# Designing a nanobody against a bacterial tyrosine recombinase

The site on this bacterial tyrosine-type recombinase/integrase posed a mixed chemical problem. Hydrophobic side chains lay among arginines, lysines, histidines and exposed backbone, so a binder had to cover greasy surface while accommodating charges and hydrogen-bonding groups.

Target sequence: MFDNRKHLTSREVERLLEAIKGSRNAPRDFCLVLLMYRHGLRVSEACRLRLDQVDTKSRQLHVTRLKGGLSTTHPLRGDELRAIQKWLSVRGKLKPESKAFFVSEQKKPLHRSTVNLSRWKSFCPIASAK

Starting nanobody sequence: EVQLQASGGGLVQAGGSLRLSCAASRSISSFGMTGWYRQAPGKQRELVASIVASGTTNYPDSVKGRFAISRDNAENTVYLQMNSLKPEDTAVYYCNTRGFFGPDFWGQGTQVTVSS

Modelled complex:
């Protein structure tokens, strides 16, 4: 079926990033997609990302892998740092009690259903890779 | 769905080298992470090399400095160069790739045997 793929291509990710810039939760969602794209994060890994895993001073992301993966440290690029800082400014105004890096408008950790492919296609108009 | 074909395994003397290949049916630049795993008899499968879309590579201490992962986007292939091989590197080696927002894809294993 047209658009029944369960993953995005790099071109589709780039279009999603552009589409996000005008959206309600742009700073959060842009940062989320960018980090998932650059660092190969699973949805569950991105939703579980903690504040202490994102080190803006040393410019490092501490990636926790589950199910036999190697937990690693990745460098952060300048555009990632800008996206992180923009999100943290918005996050800081929410004053969430959670230690989760990504939170909802209700100040709770993002649920996987918020970050699933079907929801992104319906919310952010990412065109098929035709 | 992505199909992965791992090849390049074989028998090699300690101190020798092998280069493993993992050919993908779709462009590897479309995926967030590609990795090589190994599993020896009676042991858990372990990651030995990974490369992410940004180009960052990672290795456990057991192989760091001896193994190198690289990718060729034009050929949709990821490589694992294994140097200074030791008998404890003997295992079935598998490649894995992770799509953006999608599931993991696994290749068939290729046997690497390092004799003393």
């Amino acid at each position: 079926m047209f658009d029944n793929r369960k993953h995005l291509t790099s071109r589709e990710v780039e279009r999603l990033l552009e589409a996000i810039k005008g959206s309600r939760n742009a700073p959060r969602d842009f940062c989320l997609v960018l980090l998932m794209y650059r660092h190969g994060l699973r949805v569950s890994e991105a939703c579980r990302l903690r504040l202490d895993q994102v080190d803006t001073k040393s410019r490092q992301l501490h990636v926790t892998r589950l199910k036999g993966g190697l937990s690693t440290t990745h460098p952060l690029r300048g555009d990632e740092l800008r996206a992180i800082q923009k999100w943290l400014s918005v996050r800081g105004k929410l004053k969430p009690e959670s230690k989760a890096f990504f939170v909802s408008e209700q100040k709770k950790p993002l649920h996987r259903s918020t970050v699933n492919l079907s929801r992104w296609k319906s919310f952010c108009p990412i065109a098929s890779a035709k | 769905e992505v199909q992965l074909q791992a090849s390049g395994g074989g028998l090699v003397q300690a101190g020798g080298s092998l280069r493993l290949s993992c050919a993908a049916s779709r462009s590897i630049s479309s995926f967030g992470m590609t990795g090589w795993y190994r599993q020896a008899p009676g042991k858990q499968r372990e990651l030995v090399a990974s490369i992410v879309a940004s180009g960052t590579t990672n290795y456990p201490d057991s192989v760091k400095g001896r193994f190198a992962i690289s990718r060729d986007n034009a050929e949709n292939t990821v490589y694992l160069q294994m140097n200074s091989l030791k008998p404890e590197d003997t295992a079935v080696y598998y490649c894995n790739t992770r799509g953006f927002f999608g599931p993991d894809f696994w290749g068939q294993g290729t046997q690497v045997t390092v004799s003393s």

All structures were predicted, and each outcome came from comparing computed interfaces rather than from measurement. Numbering runs sequentially along each chain, not by an antibody scheme.

At the start, the nanobody's first binding loop, CDR1, lay along target His7, Thr9 and Ser10. CDR2 met the target around Arg38 and His74, while CDR3 reached target Leu8, Tyr37, Arg42 and Trp120. Each mutant was made from and compared with the current lead, initially this starting design.

1. F100Y and G102W, both in CDR3, together scored far below the current lead. Binder Tyr100 still met target Val13 and Tyr37 but lost the packing and backbone hydrogen bond with Leu8. Binder Trp102 reached target Leu117, giving up glycine's backbone bond to Lys6. Added bulk may have unseated the loop, though neither substitution was tested alone.

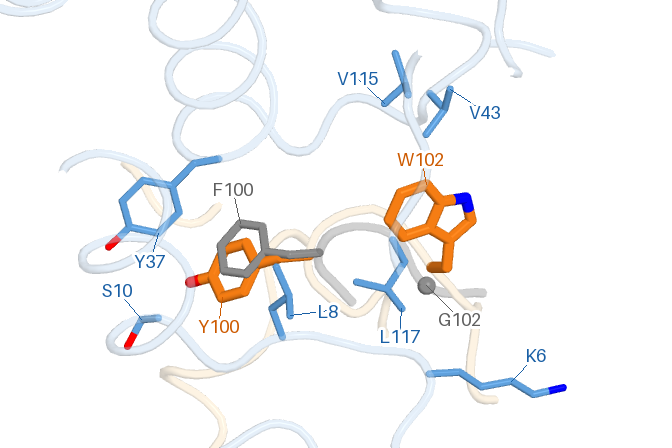
F100Y and G102W are shown with old side chains in gray, new ones in orange and target residues, including Lys6, Leu8, Tyr37 and Leu117, in blue. Only one of the repeated predictions is pictured each time, with dashes for its possible hydrogen bonds; the text follows the consensus of the predictions, so the two can differ.

2. F31Q in CDR1 was predicted to be neutral and was not kept. Glutamine rested against target His7, which phenylalanine had only grazed, and binder Phe105 joined it there. Binder Ser29 lost its backbone hydrogen bond to target Ser10, so gains and losses may have cancelled.

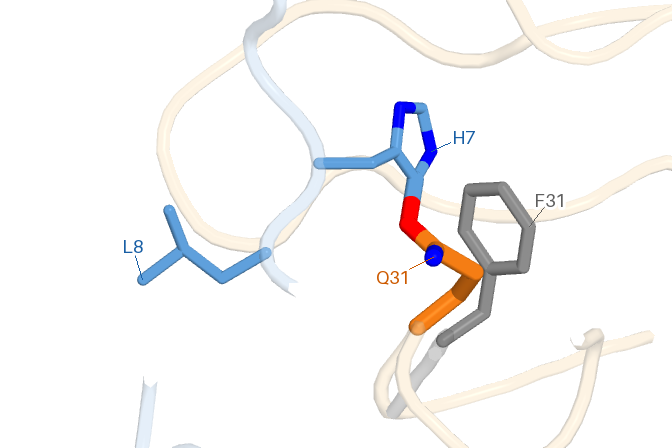
F31Q is shown with target His7 and Leu8.

3. The calculation strongly disfavored N58D in CDR2. Asparagine had lain against target Thr72 and hydrogen-bonded to His74, whereas the mutant could not be placed reliably. Aspartate has a similar shape but is charged and lacks the amide donor, so the cost of burying a charge was one plausible cause.

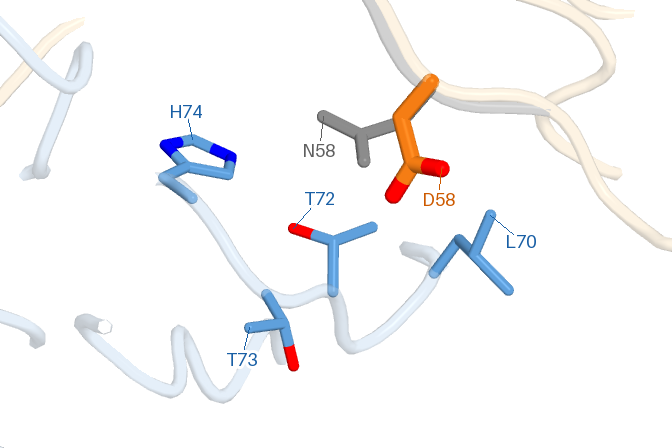
N58D is laid onto the earlier pose, with target Leu70, Thr72 and His74.

4. R98D in CDR3 was predicted to diminish binding greatly. Binder Arg98 had hydrogen-bonded to the backbone of target Gly40, leaned on Arg42 and formed a salt bridge with Glu45. An acid might seem better suited to the nearby target Arg42 and Arg65, yet no dependable pose emerged. Arginine's reach and hydrogen bonding probably outweighed the repulsion.

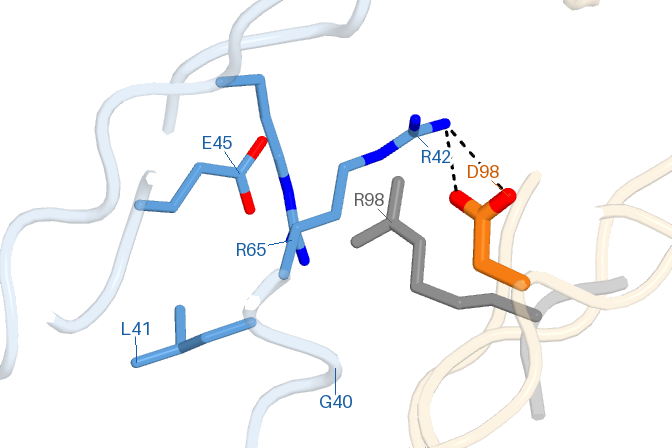
R98D is shown with target Gly40, Arg42, Glu45 and Arg65.

5. Combining G32R in CDR1 with G102A in CDR3 was predicted to be deleterious. The nanobody adopted a different pose, in which Arg32 pressed against target Tyr37 and Gly40, only brushed by glycine, and bonded to the Leu41 backbone. Binder Ala102 lacked the backbone bond to target Lys6. The new contacts apparently did not repay the rearrangement.

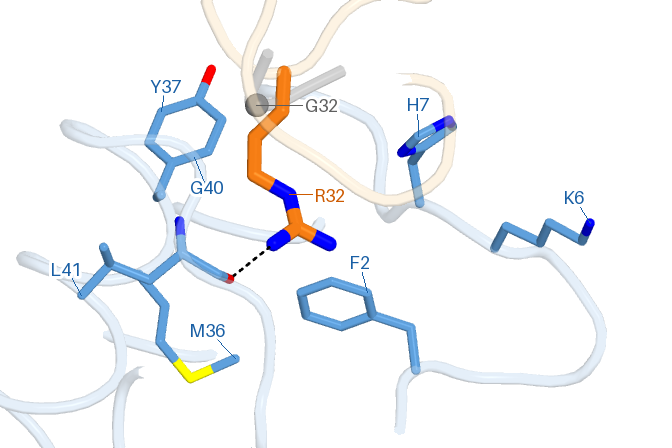
G32R is shown with target Tyr37, Gly40 and Leu41.

6. G32R paired with F101Y in CDR3 scored below the current lead. Binder Phe101 had nestled among target Leu8, Met36, Val43, Val115 and Trp120, but in the shifted pose tyrosine merely skimmed Lys6. Binder Arg32 found no stable partner, and CDR3 lost its backbone bonds to target Lys6 and Leu8. Either substitution could have been responsible.

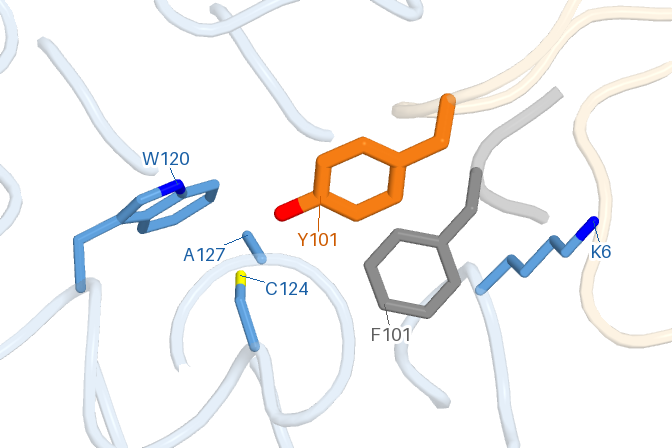
F101Y is shown with target Lys6 and Trp120, the old binder laid onto the new pose.

7. Y59N in CDR2 with G102N in CDR3 scored level with the current lead, which stayed. Binder position 59 remained marginal to target Leu70, while Asn102 traded the backbone bond with target Lys6 for contact with Arg42. Binder Phe100 lost its target Leu8 bond and Val13 contact but gained Leu16, and binder Ser29 bonded to target Tyr37. These exchanges seemed to balance.

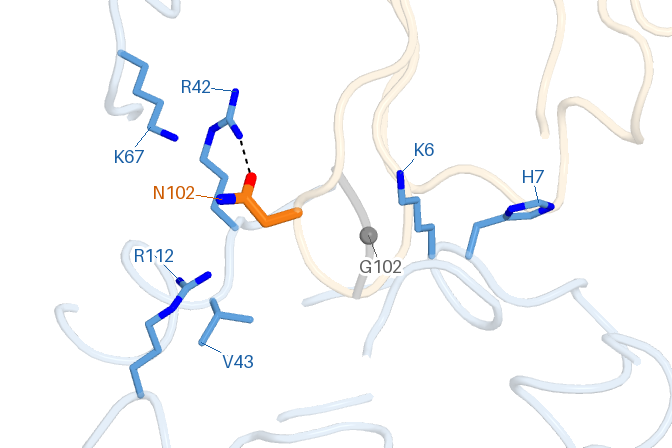
G102N is shown with target Lys6, His7 and Arg42.

8. R98G was disfavored by the calculation. Removing the side chain erased its contacts with target Gly40, Arg42 and Glu45, and the nanobody settled differently, with the glycine backbone bonded to target Arg119. This suggested that arginine helped to set the binding orientation.

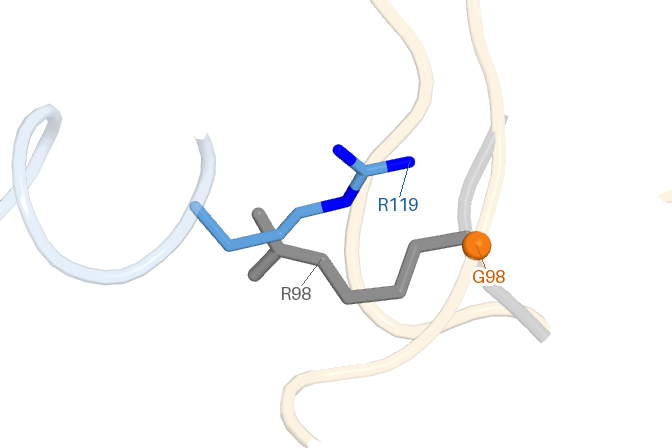
R98G is shown with target Arg119, the old binder laid onto the new pose.

9. R98T scored far below the current lead. Threonine, short and branched, made no lasting target contact. As the pose shifted, binder Ser29, Asn58 and Phe100 lost their hydrogen bonds to target Ser10, His74 and Leu8, respectively. A small polar group apparently could not replace arginine's long reach.

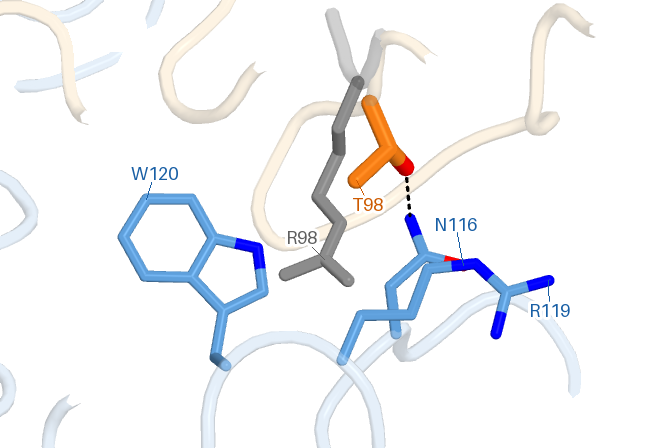
R98T is shown with target Asn116, Arg119 and Trp120, the old binder laid onto the new pose.

10. S54A and N58S, both in CDR2, were predicted to boost binding, and this mutant became the current lead. Binder Ala54 lost serine's side-chain bond to target Arg38 but kept the packing there and its backbone bonds to Arg38 and Arg77. Binder Ser58 hydrogen-bonded to target Thr72 in place of His74. Elsewhere, binder Ser29 bonded to target Tyr37, and binder Phe101 reached target Asn116. The credit belonged to the pair.

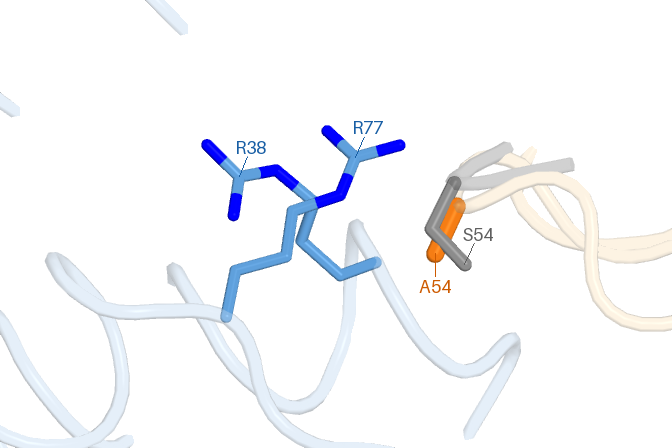
S54A is shown with target Arg38 and Arg77.

11. The CDR3 substitutions G102D and D104Q were together predicted to diminish binding. Binder Gln104 lost aspartate's salt bridge to target Arg42. Binder Asp102 left target Lys6 for Asn25 and Arg28, close to the like charges of target Asp29 and Glu105. Binder Arg98 and Phe100 also lost interactions, suggesting a wider disturbance of the loop.

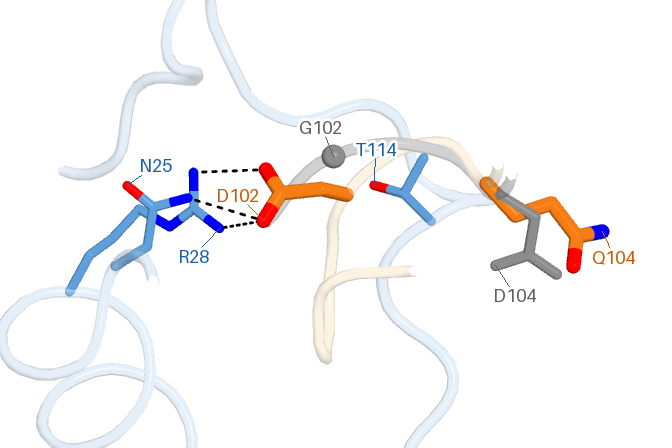
G102D and D104Q are shown with target Asn25 and Arg28, the old binder laid onto the new pose.

12. The reversion A54S, together with P103V in CDR3, was predicted to be neutral and was not carried forward. Serine regained its bond to the backbone of target Arg38, and valine lay against target Lys6 as proline had. The hydroxyl at binder position 54 therefore seemed to matter little, unless the substitutions offset each other.

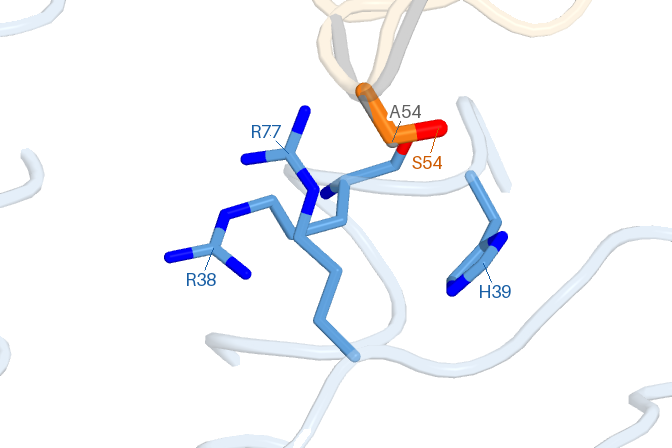
A54S is shown with target Arg38, His39 and Arg77.

13. G32P in CDR1 was favored by the calculation and joined the current lead. Glycine had only brushed target Tyr37 and Gly40, whereas proline sat against Tyr37. Its compact nonpolar ring suits an aromatic neighbor and restricts backbone motion, and either property may have helped.

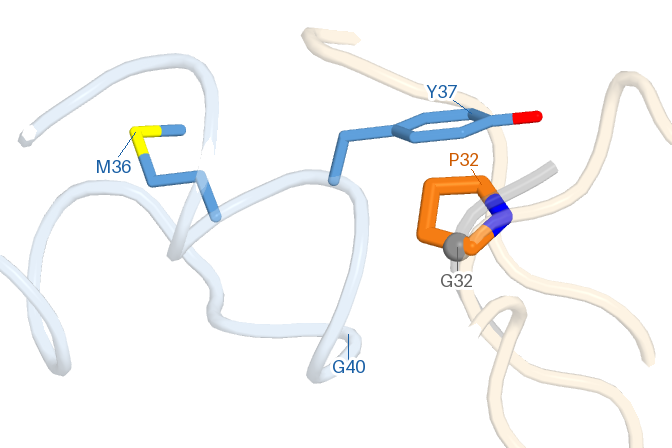
G32P is shown with target Met36, Tyr37 and Gly40.

14. F31D in CDR1 with P103D in CDR3 scored above the current lead and replaced it. Direct contacts did not explain this: binder Asp31 hardly reached target His7, and binder Asp103 lost proline's contact with target Lys6. Elsewhere, binder Phe100 gained a backbone bond to target Lys6, and binder Arg26 and Val52 settled against target His7 and Arg38, respectively. Losses included the salt bridge from binder Arg98 to target Glu45, which thus appeared dispensable.

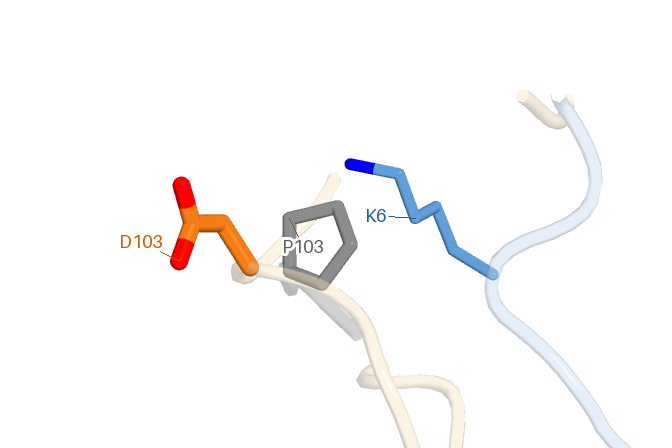
P103D is shown with target Lys6.

15. A54D in CDR2 with R98Y in CDR3 was predicted to be severely deleterious. Binder Asp54 lost its hold on target Arg38 and Arg77, and in a different pose binder Tyr98 met target Arg24 and Phe123 instead of Gly40 and Arg42. This fitted the earlier replacements of binder Arg98, although aspartate may have contributed.

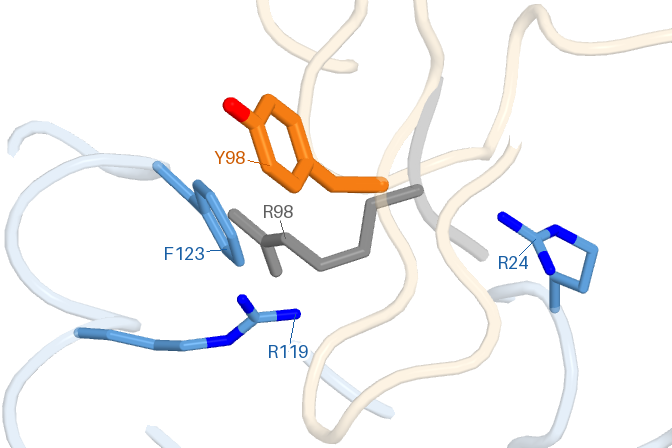
R98Y is shown with target Arg24, Arg119 and Phe123, the old binder laid onto the new pose.

16. The calculation neither favored nor disfavored S58G in CDR2, so serine stayed. By now binder Ser58 only skirted target Leu70, Thr72 and His74, and glycine remained loosely near Leu70 and Thr72. There was probably little side-chain contact left to lose.

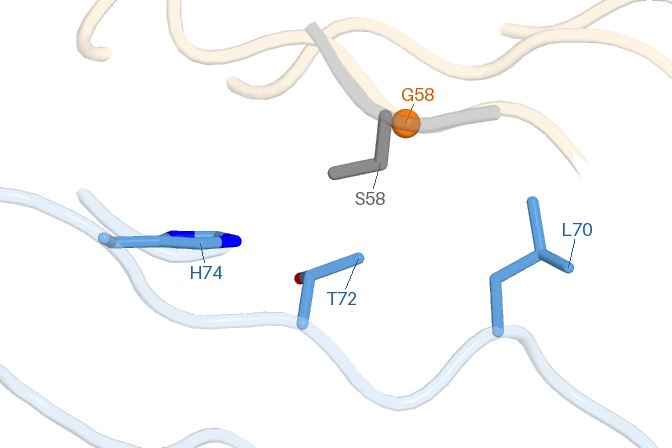
S58G is shown with target Leu70, Thr72 and His74.

17. P32A in CDR1 with F101Y in CDR3 scored below the current lead. Alanine loosened the contact with target Tyr37. Tyrosine kept target Lys6, Leu8 and Lys121 but lost Phe2, Leu117 and Trp120, perhaps because its hydroxyl suited that greasy patch poorly. Binder Asp103 gained a salt bridge to target Lys6, while binder Phe100 and Gly102 lost their backbone bonds to it. The substitutions' effects could not be separated.

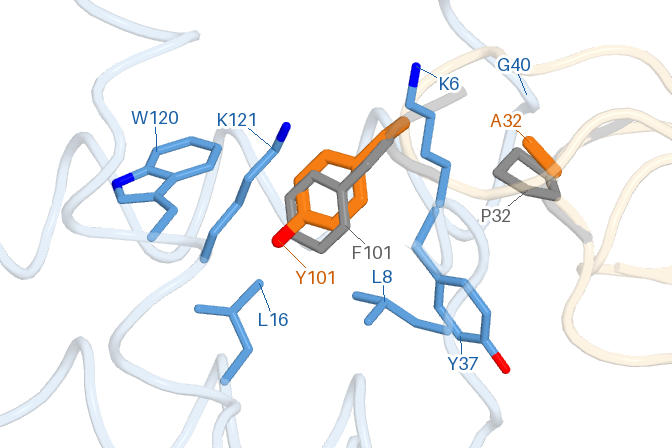
F101Y and P32A are shown with target Lys6, Leu8, Tyr37, Trp120 and Lys121.

The best design was mutant 14, carrying F31D, G32P, S54A, N58S and P103D. It scored far above the starting nanobody, and its interface was predicted with confidence.

Final sequence: EVQLQASGGGLVQAGGSLRLSCAASRSISSDPMTGWYRQAPGKQRELVASIVAAGTTSYPDSVKGRFAISRDNAENTVYLQMNSLKPEDTAVYYCNTRGFFGDDFWGQGTQVTVSS

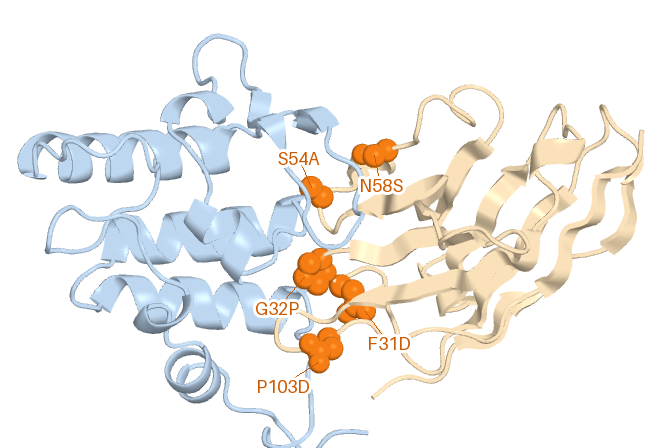
The final complex is shown with the target in pale blue, the binder in pale orange and side chains that differ from the start as orange spheres.

Above all, the predictions favored arginine at binder position 98, bonded to the backbone of target Gly40 and lying against Arg42. Every replacement was disfavored, despite the positive charges nearby. They also favored phenylalanines at binder positions 100 and 101, covering the hydrophobic surface around target Leu8, Tyr37 and Trp120, with the CDR3 backbone bonded to target Lys6. Binder Gly102 shared in that bonding, although a mutant with asparagine there was tolerated, and binder Asp104 supplied a salt bridge to target Arg42.

Outside CDR3, the calculation favored proline at binder position 32 against target Tyr37, and small uncharged residues at binder positions 54 and 58, beside target Arg38 and Thr72. It argued directly against aspartate at binder position 58. Arginine at binder position 32 and tyrosine at 100 or 101 also looked worth avoiding, though each appeared only in paired substitutions. Added acids were accepted at binder positions 31 and 103, which made little target contact, but every mutant that placed one at an established hydrogen-bonding position was disfavored.